Biochemist: The target is the putative acyl-CoA-binding protein of Schizosaccharomyces pombe: MSSTFEQAAADVKELKETPNSDELLKLYALFKQATVGDNNTEKPGLLDLKGKFKWNAWEELKGKSKEDAASEYISFVDELKTKYGMK

The starting antibody Fv, numbered sequentially along its heavy (HC) and light (LC) chains, is: VH: QVQLVQSGAEVKKPGSSVKVSCKASGYTFGDYVTSWVRQAPGQGLEWMGRILPGYDDINYAQKFQGRVTITADKSTSTAYMELSSLRSEDTAVYYCARSGDDSDSDLGIEYWGQGTTVTVSS VL: QSVLTQPPSASGTPGQRVTISCSGSSSNIGDNGVNWYQQLPGTAPKLLIYDNNKRPRGVPDRFSGSKSGTSASLAISGLQSEDEADYYCAAVEEDTLNTVFGGGIKLTVL

The two are predicted to dock like this:
């Protein structure tokens, strides 16, 4: 995992404001695709609403390489830093 | 301690709208389901809908679809339920309520607000 | 949309065990956990049982729940006068993810 990717993950924690739900799901999904690869977990139970959203967001990235997911994560964090500012 | 405090009683005319607020404290508001349940005088419990604010996930009971709007303001930890085109049969106590800690298996409704009485009369 | 069925009333005497029933369908009780609510007169409902047979903190173990197929039961042992209340079963409807309630059962303690 590149140091630039690790730095982006650290920077997300220092945003002045919390990103919205779509942005948080995108961050989660790209992070999982970059670190684990394709979703290898079973779909969560019907009533696990948070788990369902997280699982679906990661599942949509199936086929994306770890390297591409990491690059997209870094780029997206840069967008969020511009949008929300840093502490 | 988990607490849900609702806005005060309302008297409304038929055809108007009501918006009930539900201020949450003692927990991370965006992480838990907030449900709306009403109870007409002498009647049973009736589920109206729910919101998971952190994911903007909203569900409405079919009976209320088109008349109810459930929203949340994460910055103030407040949920809202607006019911439009009011009729006399909408006279009820309206509750907001939060799911229990084990929200991923049963959607049990563990913490209830004090209720808001809405009276619809001509 | 499906509605859970409960008898309208039940009664018992102090110290007895009473059982309160709830009937549903495969798409609610059959597939999903059953919750039970107690409502004392003039108060908000209280979660008594969740996921068929689990008790929230503070609910005494004389309250127990069970499920068989599309039916659920709430049992109250050692019945006390303060158990006089309305009791509602509830479950999630699989197709809509909506909560559905039973019509409620009035328990009278004689």
């Amino acid at each position: 995992m590149s140091s630039t990717f690790e730095q982006a993950a650290a920077d997300v924690k220092e945003l002045k404001e919390t990103p919205n739900s779509d942005e948080l799901l995108k961050l989660y999904a790209l992070f999982k695709q970059a670190t684990v690869g394709d979703n290898n977990t079973e779909k969560p139970g019907l009533l696990d609403l948070k788990g369902k959203f997280k699982w679906n967001a990661w599942e949509e990235l199936k086929g994306k390489s770890k390297e591409d997911a990491a690059s997209e994560y870094i780029s997206f964090v840069d967008e969020l830093k511009t949008k929300y500012g840093m502490k | 301690q988990v607490q849900l405090v609702q806005s005060g009683a309302e008297v409304k005319k038929p055809g108007s709208s009501v918006k009930v607020s539900c201020k949450a404290s003692g927990y991370t508001f965006g992480d838990y389901v907030t449900s709306w349940v009403r109870q007409a005088p002498g009647q049973g419990l009736e589920w109206m809908g729910r919101i998971l604010p952190g994911y903007d996930d909203i569900n409405y009971a079919q009976k209320f679809q088109g008349r109810v709007t459930i929203t949340a303001d994460k910055s103030t930890s407040t949920a809202y339920m607006e019911l439009s085109s009011l009729r006399s049969e909408d006279t009820a106590v309206y509750y907001c309520a939060r799911s229990g800690d084990d929200s991923d298996s049963d959607l049990g409704i563990e913490y209830w607000g004090q209720g808001t009485t809405v009276t619809v009369s001509s | 949309q499906s509605v859970l069925t409960q008898p309208p009333s039940a009664s018992g005497t102090p110290g007895q065990r009473v059982t309160i029933s709830c009937s549903g369908s495969s798409s609610n009780i059959g597939d999903n956990g059953v919750n039970w609510y107690q409502q004392l007169p003039g108060t908000a409902p209280k979660l008594l049982i969740y996921d068929n047979n689990k008790r929230p903190r503070g609910v005494p173990d004389r309250f127990s729940g069970s499920k068989s197929g599309t039916s659920a039961s709430l049992a109250i042992s050692g019945l006390q006068s303060e158990d006089e209340a309305d009791y509602y079963c509830a479950a999630v409807e699989e197709d809509t993810l909506n909560t559905v309630f039973g019509g409620g059962i009035k328990l009278t303690v004689l």

Structural biologist: All structures and binding effects here are inferred by computation, not measured.

Biochemist: True or false: the candidate with HC Leu107Phe, HC Ile109Leu and LC Thr96Asp binds about as well as the start?

Structural biologist: True, by prediction, so the start stays. Originally HC Leu107 rests against target Leu49, while the other two positions make no steady contact. The candidate's pose is too uncertain to show what the new ring does.

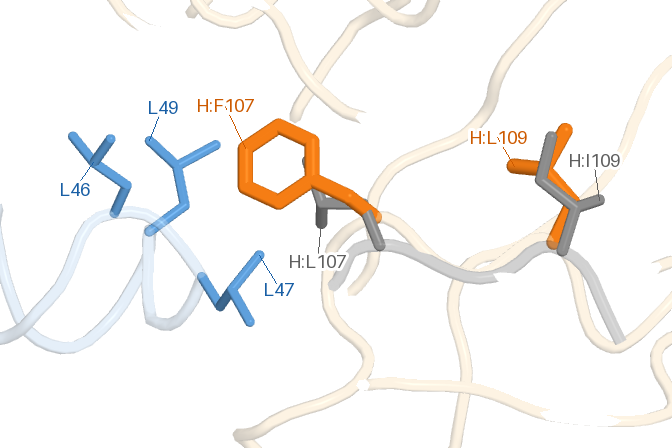
HC Leu107Phe and HC Ile109Leu with target Leu46, Leu47 and Leu49; old side chains are gray, new ones orange and target residues blue. The close-ups each come from a single predicted structure, whose polar contacts are dashed; the description keeps to bonds found in a majority of the models.

Biochemist: Do HC Val33Trp, HC Tyr55Trp and LC Leu97Phe favour or disfavour binding?

Structural biologist: They are predicted to disfavour it. HC Tyr55 lies against target Leu25, Lys50 and Phe53, LC Leu97 meets target Leu46, and HC Val33 grazes target Leu49. Three larger side chains may crowd this surface, though no reliable pose emerges.

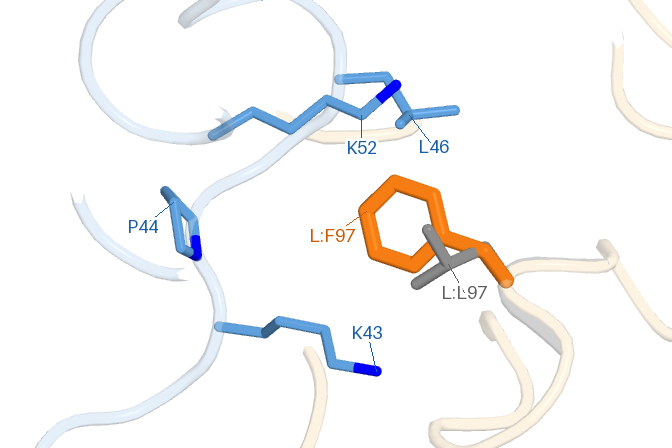
LC Leu97Phe with target Lys43, Pro44, Leu46 and Lys52, the old binder overlaid on the new pose.

Biochemist: How does HC Leu52Phe with LC Glu94Ser rank against the start?

Structural biologist: Slightly below it in predicted binding. HC Leu52 contacts target Leu49, and LC Glu94 skims target Leu46. The replacements cannot be placed confidently, leaving the dip unexplained.

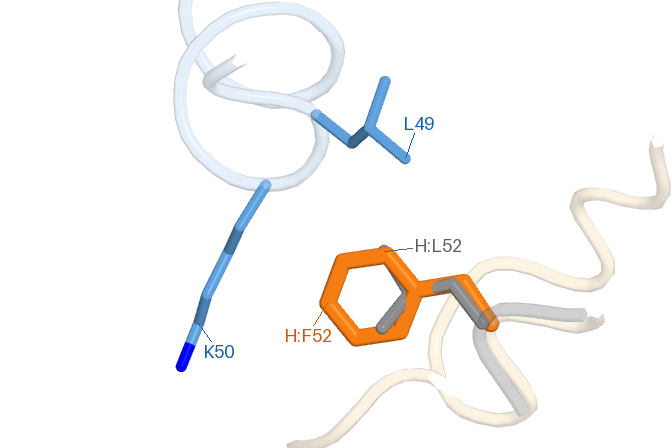
HC Leu52Phe with target Leu49 and Lys50.

Biochemist: Suppose HC Leu52Phe comes with HC Thr34Ile instead. What happens to binding?

Structural biologist: It is expected to decrease. HC Thr34 has no steady target contact, so any effect there may be indirect. Whether HC Phe52 keeps the leucine's contact with target Leu49 is unclear without a dependable pose.

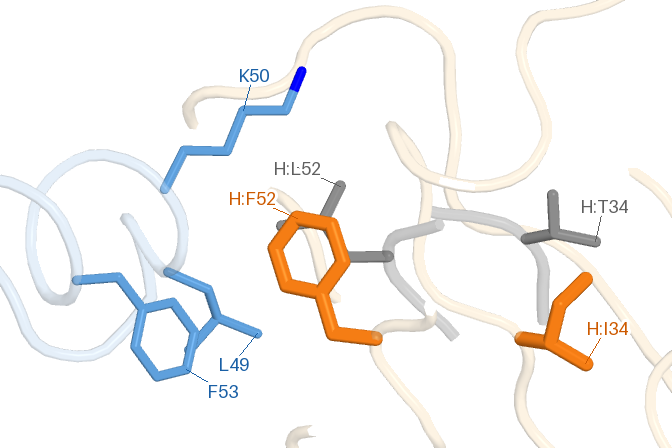
HC Leu52Phe and HC Thr34Ile with target Leu49, Lys50 and Phe53.

Biochemist: What do HC Leu52Phe, HC Ser99Ala and HC Asp104Glu do to the interaction?

Structural biologist: They tighten it in the predictions, making this the best design so far. HC Phe52 reaches beyond target Leu49 to Lys50 and Phe53. HC Asp104 sits near the like charge of target Asp48, whereas the glutamate only brushes target Leu47 and Asp48. HC position 99 makes no steady contact either way. Meanwhile, HC Asp106 gains hydrogen bonds to the backbone of target Leu47 and Leu49, despite approaching target Asp48. No single change can take the credit.

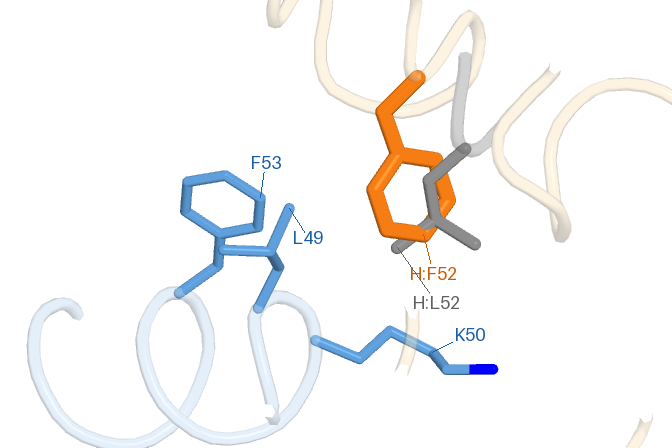
HC Leu52Phe with target Leu49, Lys50 and Phe53.

Biochemist: Is HC Phe52Leu with LC Asn32His better, worse or the same as that design?

Structural biologist: Worse, as modelled. The leucine keeps target Leu49 and Lys50 but loses Phe53, while the histidine meets target Leu47 as the asparagine does. A new hydrogen bond from HC Lys74 to target Ser21 apparently does not compensate.

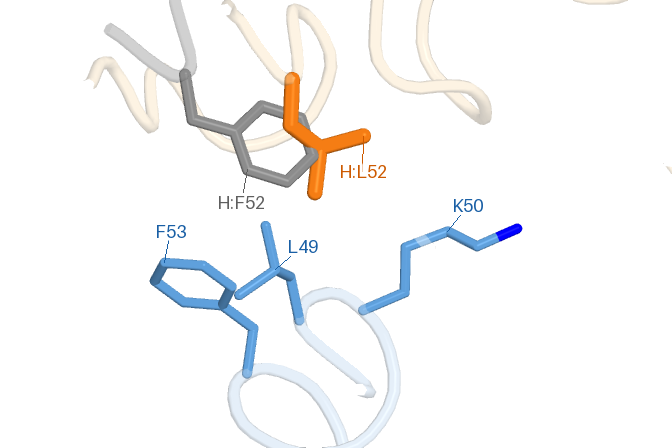
HC Phe52Leu with target Leu49, Lys50 and Phe53.

Biochemist: True or false: HC Val33Trp, HC Asp106Trp and LC Glu94Val leave binding about equal to the best design so far?

Structural biologist: False; predicted binding is far worse, with no trustworthy pose. HC Val33 and LC Glu94 touch the target only lightly, but HC Asp106 hydrogen-bonds to the backbone of target Leu47, Leu49 and Lys50. Tryptophan cannot accept hydrogen bonds as a carboxylate does, which may contribute.

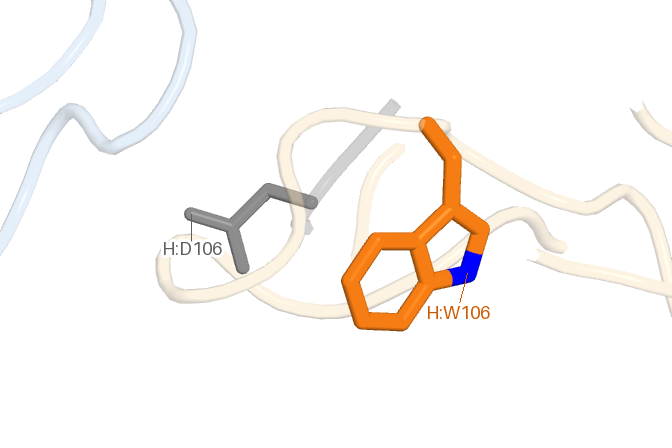
HC Asp106Trp, the old binder overlaid on the new pose, with no target residue near enough to draw.

Biochemist: Do HC Phe52Leu, HC Glu104Asp and LC Glu94Asp favour or disfavour binding?

Structural biologist: Neither, by prediction, so they are not kept. The leucine contacts only target Leu49, both shortened acids keep their glancing contacts, and LC Asn32 loses target Leu47. Undoing two earlier changes costs little, hinting that the remaining HC Ala99 matters, though it is not isolated.

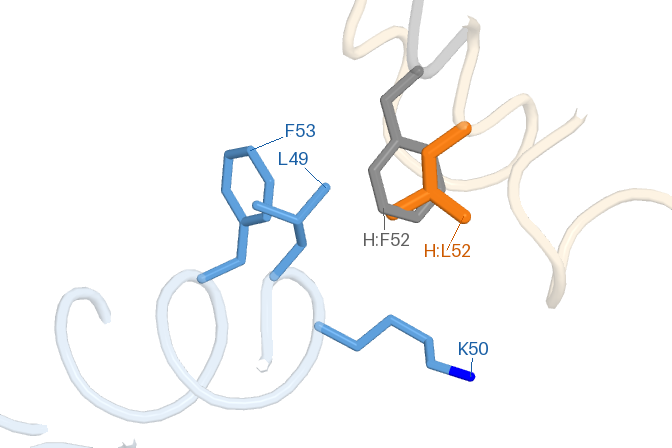
HC Phe52Leu with target Leu49, Lys50 and Phe53.

Biochemist: Where does HC Phe52Leu alone rank?

Structural biologist: Level with the best design so far in computed binding, so the phenylalanine stays. Leucine retains target Leu49 and Phe53 but not Lys50, and HC Leu107 loses target Leu47. The ring seems dispensable, suggesting that the earlier drop with LC Asn32His involves the histidine or the combination.

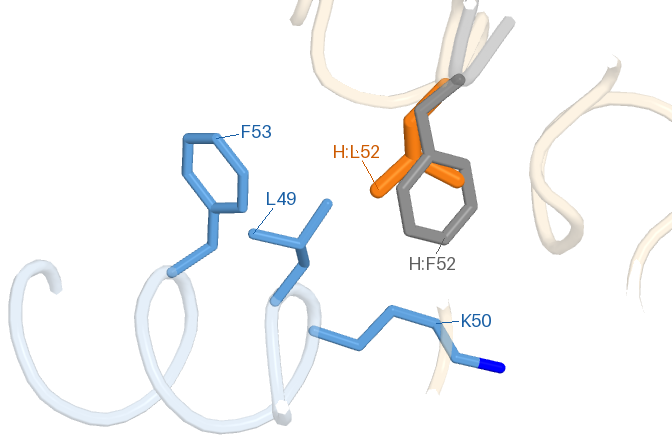
HC Phe52Leu with target Leu49, Lys50 and Phe53.

Biochemist: If HC Asp102Glu and HC Gly108Leu go in, what happens to binding?

Structural biologist: It is predicted to increase, and both changes carry forward. Neither position contacts the target steadily before or after, and HC Leu107 loses target Leu47, so contacts do not explain the gain. Replacing a flexible glycine might steady the CDR-H3 loop, but that is conjecture, and the two changes are not separated.

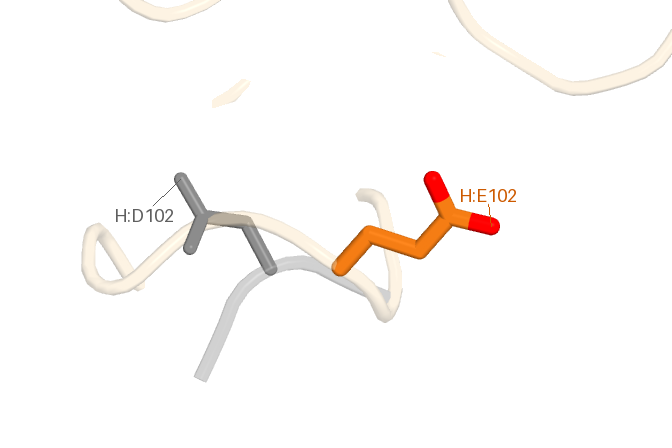
HC Asp102Glu, the old binder overlaid on the new pose, with no target residue near enough to draw.

Biochemist: What do HC Leu107Phe and LC Asn32His do to the interaction?

Structural biologist: Nothing notable in the predictions, so neither is kept. The phenylalanine adds target Leu47 to Leu49, and the histidine preserves the contact with target Leu47. The HC Gly54 backbone gains a hydrogen bond to target Ser21, and LC Glu94 settles against target Leu46. Extra contacts need not improve a design, and histidine appears tolerable in this setting.

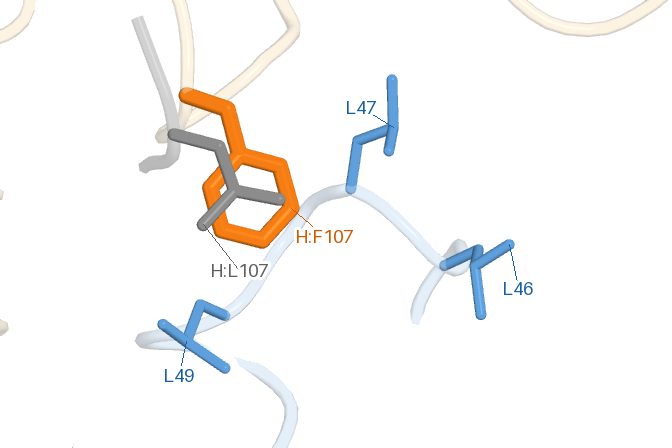
HC Leu107Phe with target Leu46, Leu47 and Leu49.

Biochemist: Is the candidate with HC Arg50Trp, HC Gly54Arg and HC Tyr55Trp better, worse or the same?

Structural biologist: Far worse in predicted binding. HC Arg50 grazes target Leu49, HC Gly54 skims target Ser21 and Asp22, and HC Tyr55 fits against target Leu25, Lys50 and Phe53. Enlarging all three may spoil the fit of CDR-H2 against these helical residues, but the new pose is uncertain.

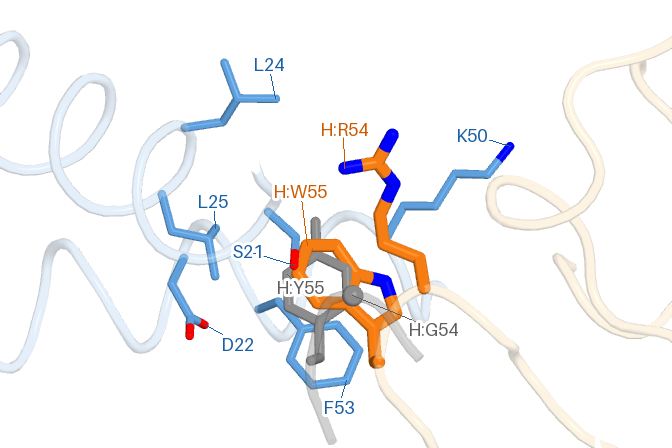
HC Tyr55Trp and HC Gly54Arg with target Ser21, Asp22, Leu24, Leu25, Lys50 and Phe53.

Biochemist: True or false: a candidate with HC Val33Phe, HC Phe52Tyr and HC Asp106Leu matches the best design so far?

Structural biologist: False; it is computed to bind far worse and cannot be placed reliably. All three original residues touch target Leu49, the valine only lightly, so added bulk could crowd it. Leucine also lacks the aspartate's oxygens for bonding to the target backbone.

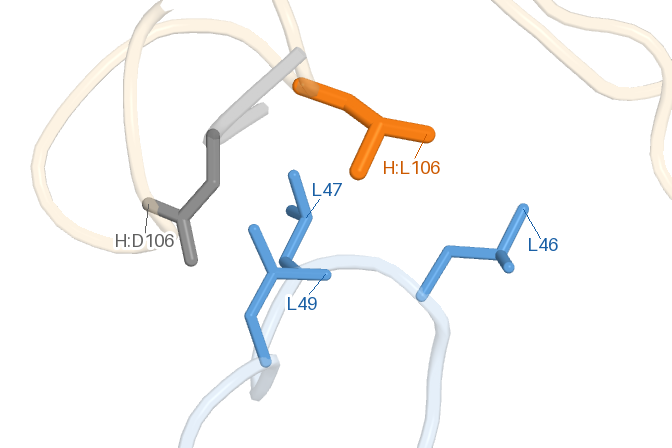
HC Asp106Leu with target Leu46, Leu47 and Leu49, the old binder overlaid on the new pose.

Biochemist: Does LC Glu94Ser alone favour or disfavour binding?

Structural biologist: It slightly favours predicted binding and is kept. Both residues merely brush target Leu46, so the contacts offer no explanation. Its earlier pairing with HC Leu52Phe ranks slightly below the start, so the benefit may depend on context.

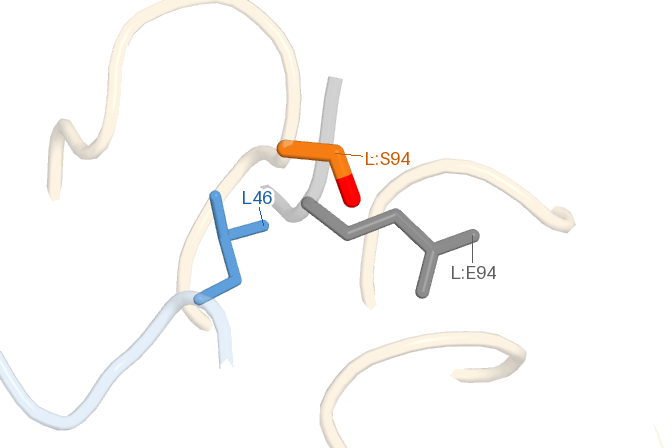
LC Glu94Ser with target Leu46.

Biochemist: How does HC Tyr55Met with HC Asp106Phe rank against that design?

Structural biologist: Far below it in modelled binding, with no credible pose. The changes remove both the ring lying against target Leu25, Lys50 and Phe53 and the carboxylate bonding to the backbone of target Leu49 and Lys50. Either loss could be responsible.

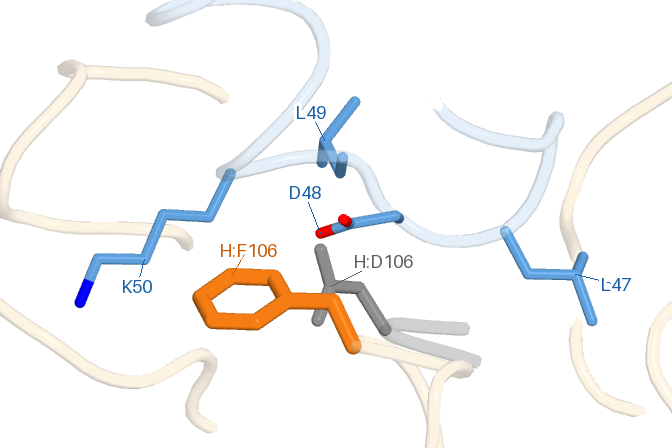
HC Asp106Phe with target Leu47, Asp48, Leu49 and Lys50.

Biochemist: Which design is best overall?

Structural biologist: The one carrying HC Leu52Phe, Ser99Ala, Asp102Glu, Asp104Glu and Gly108Leu, plus LC Glu94Ser. It is predicted to bind far better than the start, with moderate confidence in its interface. Its sequence is: VH: QVQLVQSGAEVKKPGSSVKVSCKASGYTFGDYVTSWVRQAPGQGLEWMGRIFPGYDDINYAQKFQGRVTITADKSTSTAYMELSSLRSEDTAVYYCARAGDESESDLLIEYWGQGTTVTVSS VL: QSVLTQPPSASGTPGQRVTISCSGSSSNIGDNGVNWYQQLPGTAPKLLIYDNNKRPRGVPDRFSGSKSGTSASLAISGLQSEDEADYYCAAVESDTLNTVFGGGIKLTVL

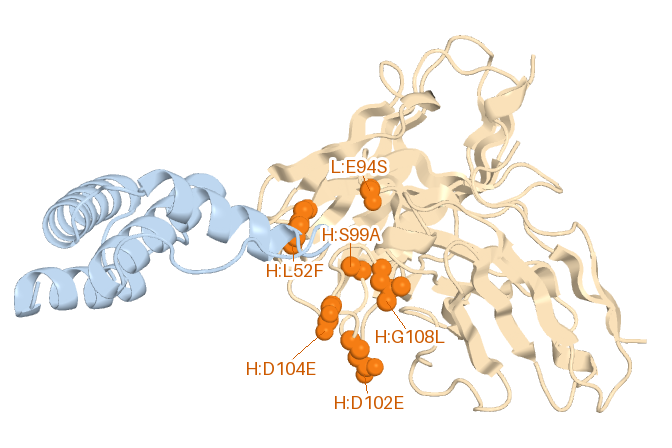
The final complex, with the target pale blue, the binder pale orange and side chains that differ from the start as orange spheres.

Biochemist: What does this target want from a binder?

Structural biologist: The predictions favour mostly nonpolar cover for three target leucines: LC Leu97 on Leu46; LC Val92, LC Asn32 and HC Ser105 on Leu47; and HC Leu107 and HC Phe52 on Leu49, with leucine also serving at HC position 52. On the target helices, they favour HC Tyr55 against Leu25, Lys50 and Phe53, with HC Asp57 against Phe53 and HC Asp56 hydrogen-bonded to Ser21.

They also favour a small hydrogen-bond acceptor, HC Asp106, at the target backbone, despite nearby target Asp48. Changes without direct contact, in and around CDR-H3, are worth exploring, since both clear gains include them. They argue against hydrophobic replacements for HC Asp106, tryptophan or methionine for HC Tyr55, and large rings for HC Val33, although each of those warnings comes only from combined changes.